The target is a SUKH-3 domain-containing protein from Streptomyces.

Target sequence: MPLLQSPEAVDAWLTRAGWHPGRRCDDLAAAAVASTIEEFGLDGGGVLEVNEPALRFVREHIGLETRLGANPRHIVSFSPLLTYKGASEDIQELADALGKKVFPVAYDRDDGAMFLVDETGRFFYQHWSGEYFLGYDKHAAFVAYSGRPIPFADEHYTW

Starting minibinder sequence: MDFEDVYKRGVKTFDPINPRRYIIYFYDGDKIVLNPEEIEELREYVHANKKKVREYRKEARRR

A model of the two together, with the target as the first chain:
């Protein structure tokens, strides 16, 4: 059973971090996106392109951090950050497999994994063990993230 | 543990949300639980066999 059982539970969880409906941090989001694009290139991934659903998410949540669960505790940071060396190649492989651009929008500090959003608004979780599909919007995504099991992203691949 | 045999059996998904205890779910409805040492062994196997692992997952999904 997921720790977050509804969209309302997700909003409450985000509210503990300082989120509110209508939150928008354009300057911080733009700086974070630019930094992530630079980091992606330095990691060897080439050119990373932001997409509109990802940008909207980053504007809404940038700079927030919150905890999910206790023992094990997970800290989710709402920043577009590459969580390990070589993550850029993994992100590119996922994008190629989906046939869609993806962009990191948050990360789980304890798993060393990234939340990614593609250009159609789908949410994915990039972890060393594989790529997982979380859902079609942020509420479904965090409900799925908080529960078990999360399906591999393979069903969304073009091949 | 022989992770090649695990993937050949048909891995449906992992539950990686607990970094000290992973659960591997199979398409046949069974599951296995990995301890921290087995998690590290799995990480090493996946790192060394990334392409093969993707192929096994694709084949398992199609049956």
């Amino acid at each position: 059973m997921p720790l977050l059982q509804s969209p309302e539970a997700v909003d409450a969880w985000l509210t503990r971090a300082g989120w509110h409906p209508g939150r928008r941090c354009d300057d911080l989001a733009a700086a974070a996106v630019a930094s992530t694009i630079e980091e992606f290139g330095l990691d060897g991934g080439g050119v990373l392109e932001v997409n509109e659903p990802a940008l909207r998410f980053v504007r809404e949540h940038i700079g927030l951090e919150t905890r999910l669960g206790a023992n094990p505790r997970h800290i989710v940071s709402f920043s577009p950050l590459l969580t390990y060396k070589g993550a850029s190649e993994d992100i590119q492989e996922l994008a190629d497999a989906l046939g869609k651009k993806v962009f990191p929008v948050a990360y789980d500090r304890d798993d060393g994994a990234m939340f990614l959003v593609d250009e159609t608004g789908r949410f994915f979780y990039q972890h060393w063990s594989g790529e997982y599909f979380l859902g079609y919007d942020k509420h479904a995504a965090f409900v799925a993230y908080s529960g078990r099991p999360i399906p591999f992203a393979d069903e969304h691949y073009t091949w | 543990m022989d992770f090649e045999d695990v993937y050949k059996r048909g891995v449906k998904t992992f539950d990686p949300i607990n970094p000290r205890r992973y659960i591997i779910y199979f398409y046949d409805g069974d599951k296995i639980v990995l301890n921290p040492e087995e998690i590290e062994e799995l990480r090493e196997y996946v790192h060394a066999n990334k392409k093969k692992v993707r192929e096994y997952r694709k084949e398992a999904r199609r049956r």

Every structure and binding outcome here was computed, not measured.

The first design changed the binder's D to G at position 15, in the first strand, and R to E at position 54, in the second helix. D15 had formed a salt bridge with target R148, and R54 with target E93 and E131. Relative to the starting template, the pair made a poorer predicted binder. It could not be placed reliably on the target. Losing charge pairs and putting an acid among acids probably hurt, though the mutations' effects could not be separated.

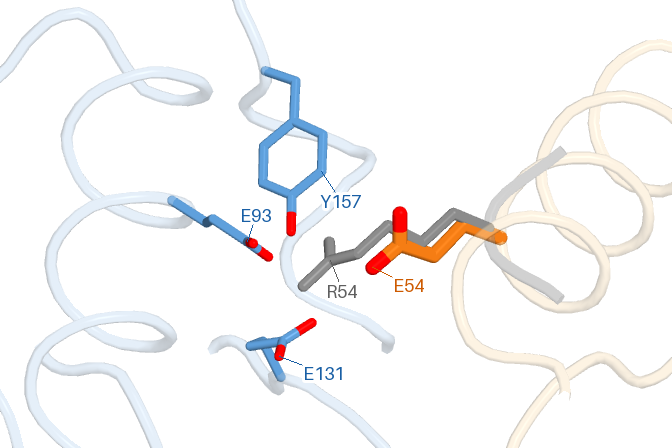
R to E at position 54 near target E93, E131 and Y157, with the old side chain gray, the new one orange and target residues blue. Each close-up shows one of several predicted models, with close polar atoms joined by dashes; the description keeps to bonds found in a majority of the models.

Next came R to E at position 21, in the second strand, where the arginine had no lasting contact with the target. Judged against the template, the modelled hold was firmer, and this design became the template. The glutamate found no steady partner either, although binder P16 now met target Y132. Reversing the charge near target R148 may have helped from a distance.

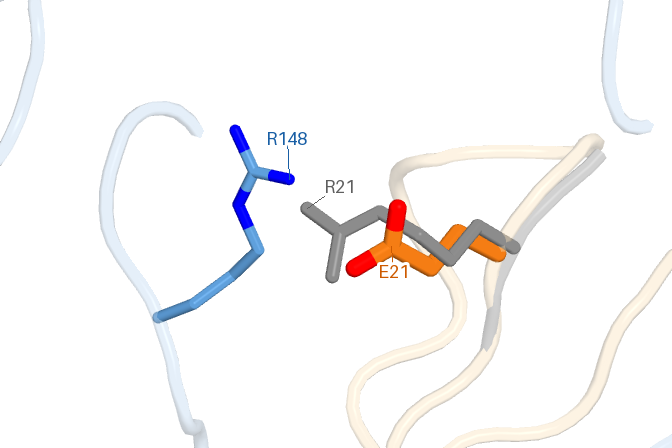
R to E at position 21, with target R148.

R to H at position 57, in the second helix, replaced an arginine that paired with target E131 and lay against F152. This design was predicted to bind worse than the template. Histidine kept only F152, and binder T13, P16 and Y22 each gave up an interaction. The shorter side chain may have filled the site too poorly to offset the missing salt bridge.

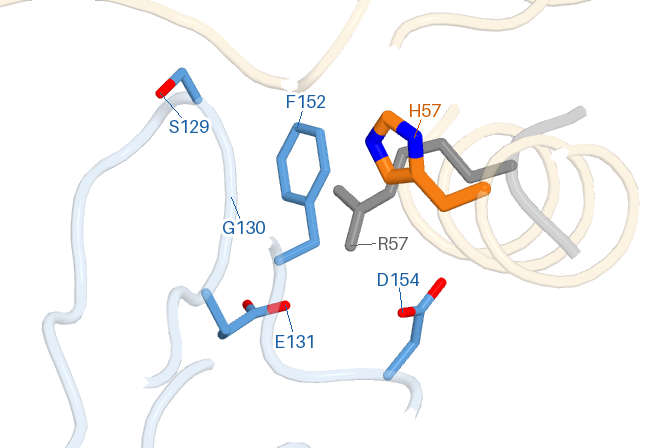
R to H at position 57, with target E131, F152 and D154.

On the same helix, K to N at position 50 replaced a lysine paired with target D90. The mutation made a poorer predicted binder than the template. Asparagine held no steady contact, presumably lacking both the reach and the charge for that acid.

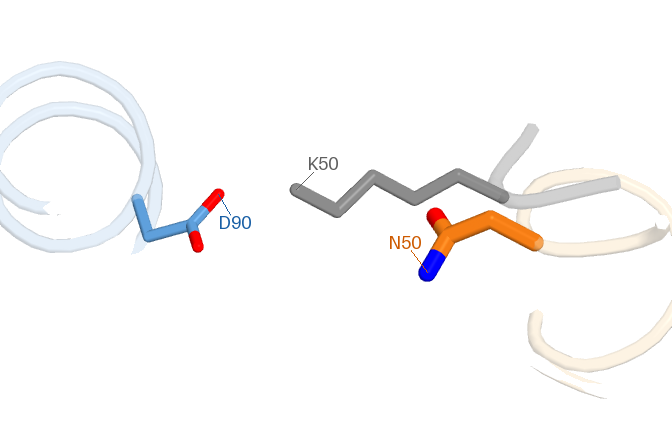
K to N at position 50, with target D90.

T to R at position 13 altered the first strand, where threonine nestled against target P149, I150 and F152 and hydrogen-bonded to the I150 backbone. The computed hold was looser than the template's. Arginine retained only P149, and binder I17 stopped resting against target H74. The site appeared to suit a short side chain able to bond to the backbone.

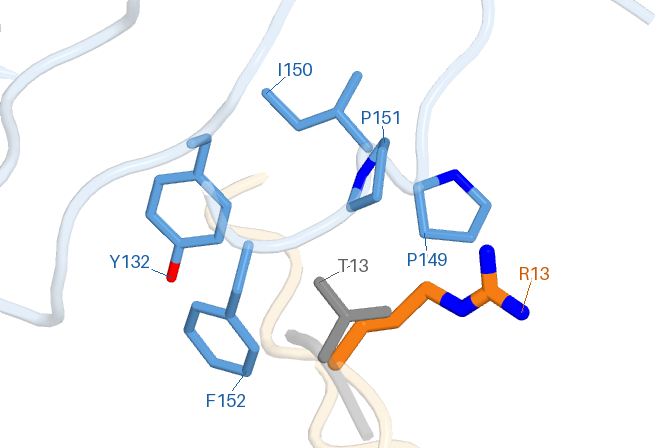
T to R at position 13, with target P149, I150 and F152.

Y to K at position 22, in the second strand, was combined with R to V at position 43, in the second helix. Both old residues touched target W128, and the tyrosine hydrogen-bonded to it and to H127. The design was computed to bind far worse than the template. No dependable binding mode emerged. Disturbing the cover around the tryptophan was a plausible cause, but neither mutation could be singled out.

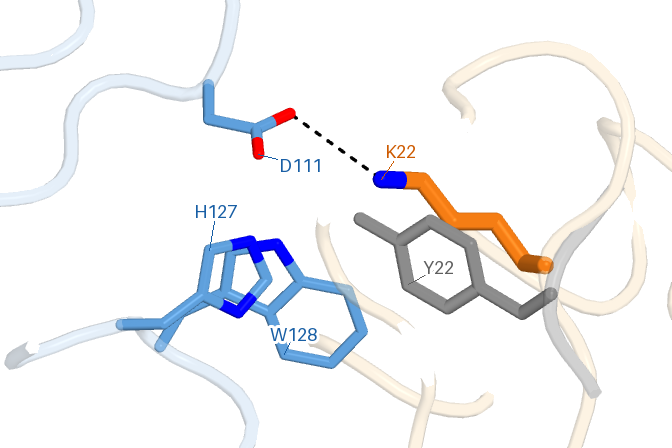
Y to K at position 22, with target D111, H127 and W128.

R to H at position 61, near the end of the second helix, replaced an arginine salt-bridged to target D154. The result was predicted to be a binder equivalent to the template, which was retained. Histidine still touched D154 without the bridge, suggesting that this charge pair mattered little. Binder Y22 also lost its hydrogen bonds at no evident cost.

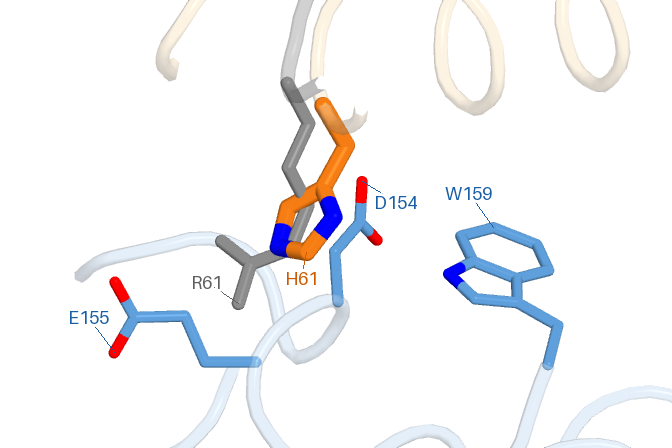
R to H at position 61, with target D154, E155 and W159.

R to I at position 43 and R to H at position 54 changed helix residues that had contacted target W128 and E93, respectively. Against the template, the modelled hold was far looser. The complex was too uncertain for its contacts to explain the drop, which could have come from either site.

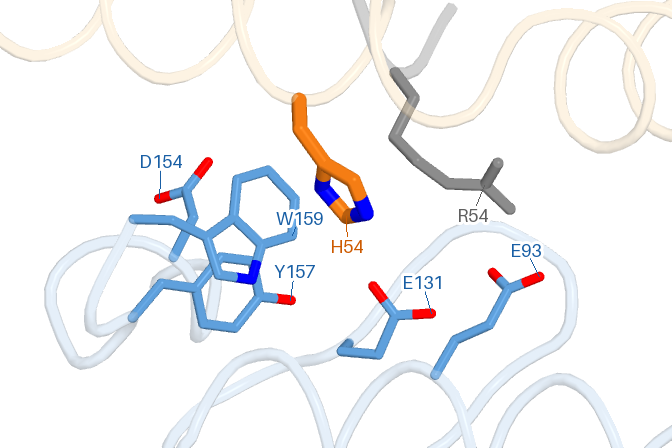
R to H at position 54, with target E93, E131 and Y157.

P to H at position 16, in the first strand, came with R to P at position 43. Binder P16 had rested against target H127 and Y132, and R43 against target W128. This design's predicted binding was worse than the template's. Its placement was again unreliable. A proline might have distorted the helix, although the histidine could also have contributed.

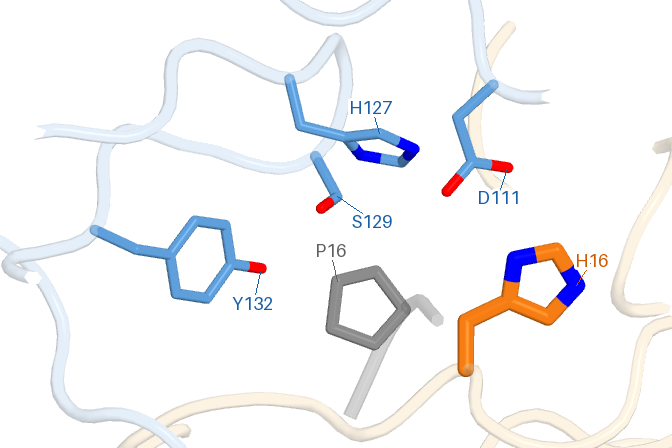
P to H at position 16, superposed on the template's pose, with target D111, H127, S129 and Y132.

N to S at position 18 shortened a first-strand residue that leaned on target P72. It made a better predicted binder than the template and was carried forward. Serine only grazed P72, while binder I17 shifted its packing from target H74 to P72. The smaller residue may have let the end of the strand settle more comfortably.

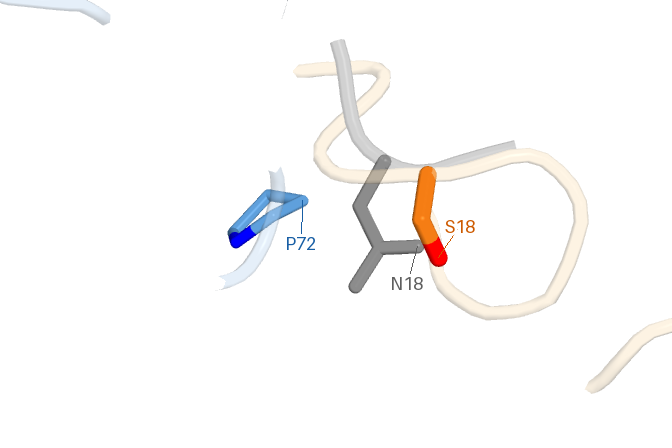
N to S at position 18, with target P72 and the N18 binder superposed on the variant's pose.

The next design combined F to I at position 14 with Y to I at position 22, one in each strand. Binder F14 had touched target S129 and F152, while Y22 lay against and hydrogen-bonded to target H127 and W128. The predicted hold was far firmer, and both mutations entered the template. I14 kept the same partners and I22 only its packing against W128, while binder V46 lost target W128 and binder R54 lost target E131. Compact, branched hydrophobes may have fitted more snugly, but the contacts did not explain so large a gain, and neither mutation was tested alone.

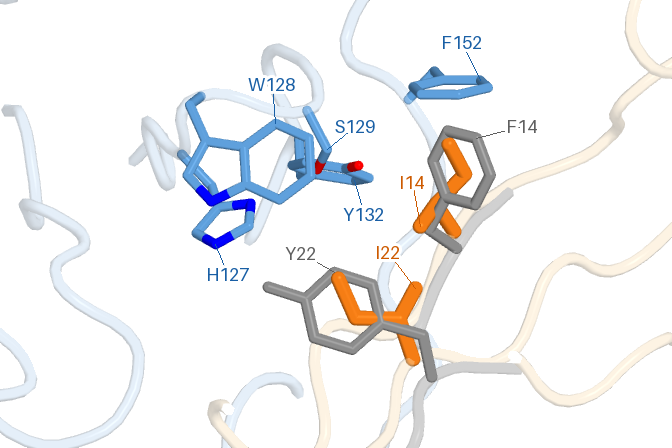
F to I at position 14 and Y to I at position 22, with target H127, W128, S129 and F152.

L to S at position 42, in the second helix, replaced a leucine lying against target W128. The design was predicted to bind far worse than the template. Serine still reached the tryptophan, but binder I39 no longer did, and binder Y25 lost target P149. The leucine likely supported a hydrophobic cluster that a small polar residue could not maintain.

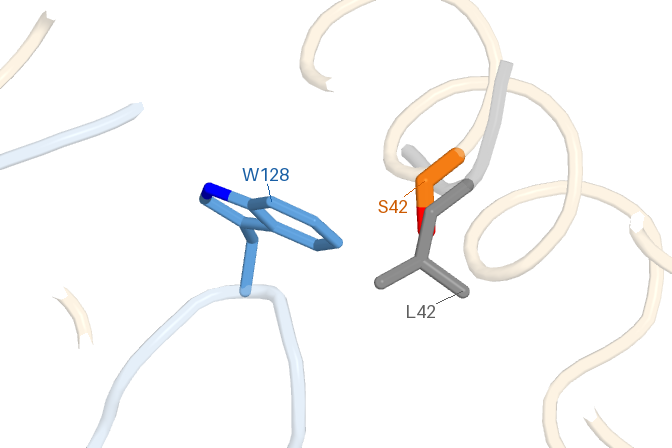
L to S at position 42, with target W128.

I to L at position 17 changed a first-strand residue that touched target P72 and made a backbone hydrogen bond to H74. In prediction this gave an equivalent binder, and the template stood. Leucine lost P72 but kept the hydrogen bond, suggesting that the main chain mattered more here than the side chain's branching.

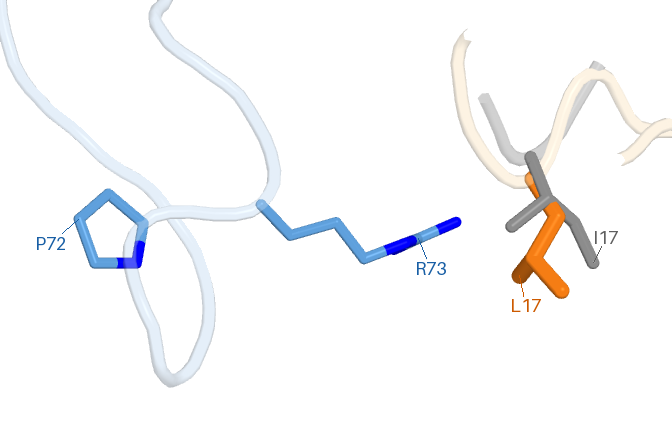
I to L at position 17, with target P72 and R73.

R to K at position 54 exchanged the base paired with target E93. The modelled hold was neither firmer nor looser, so the template kept arginine. Lysine made the same salt bridge, and a long, positively charged side chain seemed sufficient.

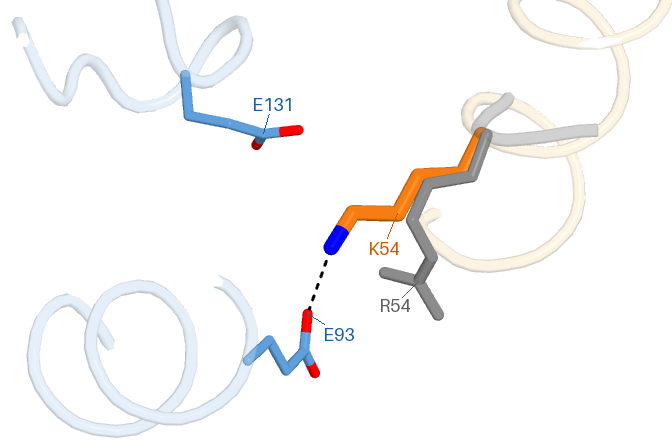
R to K at position 54, with target E93 and E131.

R to W at position 57 replaced an arginine that by now bridged target E131 and D154 as well as touching F152. The design was predicted to bind about the same as the template and was not adopted. Tryptophan lay against target G130 and F152, while binder R54 gained target E131 and binder K58 gained target W159. These gains and the broad ring may have offset the lost interactions as histidine had not.

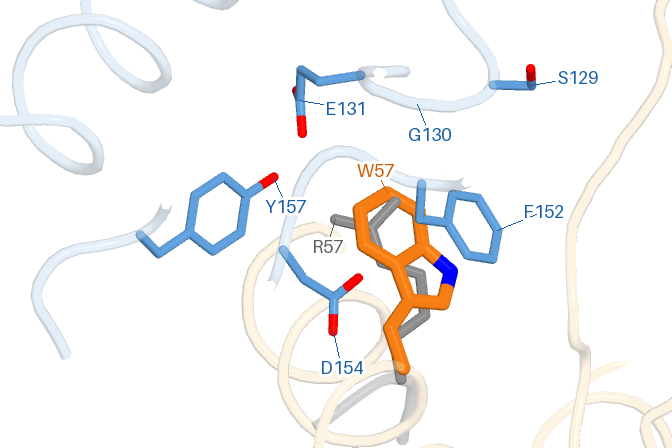
R to W at position 57, with target G130, E131, F152 and D154.

P to N at position 16 replaced a proline then sitting against target D111 and H127. This made an equivalent predicted binder, leaving the template unchanged. Asparagine kept H127 and hydrogen-bonded to target S129 and Y132, with a backbone bond to R148. However, the salt bridges from binder D15 to target R148 and binder K50 to target E93 disappeared, so gains and losses plausibly cancelled.

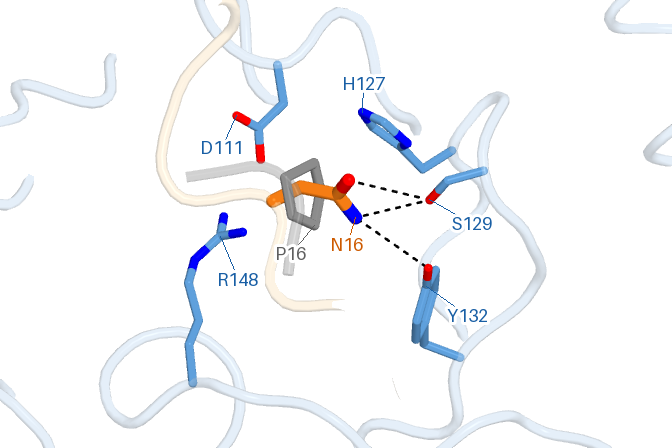
P to N at position 16, with target H127, S129, Y132 and R148.

L to I at position 42 was paired with R to M at position 54, whose old side chains met target W128 and E93, respectively. Judged against the template, the computed hold was far looser. Isoleucine still touched W128, and methionine traded the salt bridge for contact with target Y157 and W159. The lost charge, a beta-branched residue in the helix, or both could have been responsible.

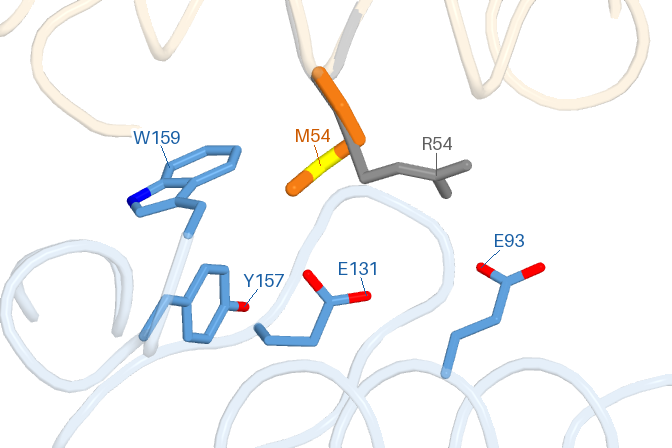
R to M at position 54, with target E93, Y157 and W159.

D to Y at position 15 came with I to P at position 17. The aspartate had paired with target R148 and touched P149, and the isoleucine had engaged target P72 and H74. The design's modelled binding was worse than the template's. Tyrosine kept its neighbours without the salt bridge, and proline, which has no amide hydrogen to donate, lost the backbone bond and merely brushed its partners. Either loss might have accounted for the result.

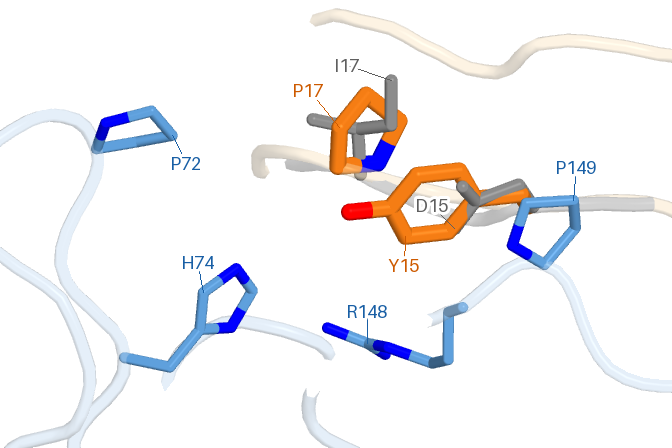
D to Y at position 15 and I to P at position 17, with target P72, H74, R148 and P149.

K to Y at position 50 replaced the lysine bridging target D90 and E93. Relative to the template, it made a poorer predicted binder. Tyrosine simply lay against E93, and a new bridge from binder R54 to target E131 apparently did not compensate. Together with the asparagine result, this pointed to a need for positive charge.

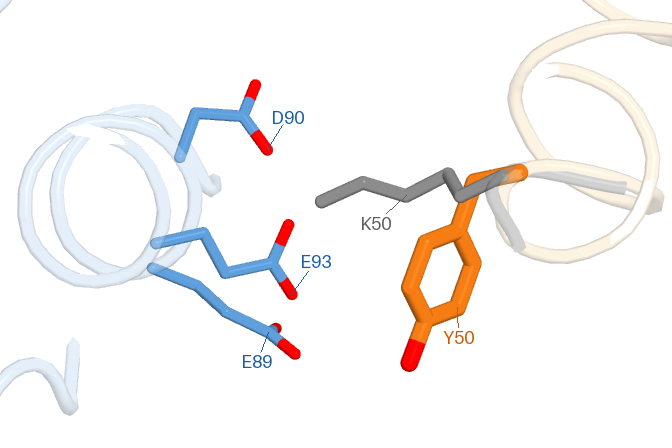
K to Y at position 50, with target E89, D90 and E93.

The best design overall carried R to E at position 21, N to S at position 18, F to I at position 14 and Y to I at position 22. It had a confidently modelled interface and was predicted to bind far better than the start.

Final sequence: MDFEDVYKRGVKTIDPISPREIIIYFYDGDKIVLNPEEIEELREYVHANKKKVREYRKEARRR

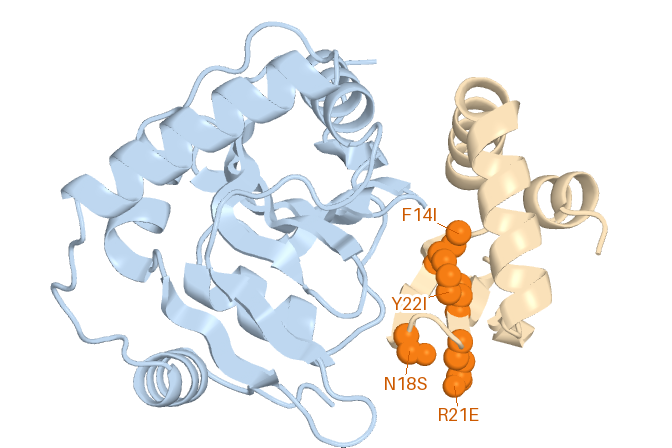
The final complex, with the target pale blue, the binder pale orange and side chains that differ from the start as orange spheres.

Against this target, the predictions favored a hydrophobic cradle for target W128, built from binder I22, I39 and L42 and flanked by R43. Along the binder's first strand, they favored threonine at 13 bonding to the target's I150 backbone, isoleucine at 14 in combination with isoleucine at 22, a backbone at 17 free to bond to target H74, and a small residue at 18. Nearby, glutamate outranked arginine at 21.

On the second helix, they favored lysine at 50 and either arginine or lysine at 54, facing the target's acidic D90 and E93, and a large side chain at 57 against target F152, while 61 tolerated histidine. They argued against a small polar residue at 42, neutral residues at 50, arginine at 13 and histidine at 57. Replacing binder D15 or R43, removing the positive charge at 54 and introducing prolines also looked risky, though that evidence came only from paired mutations.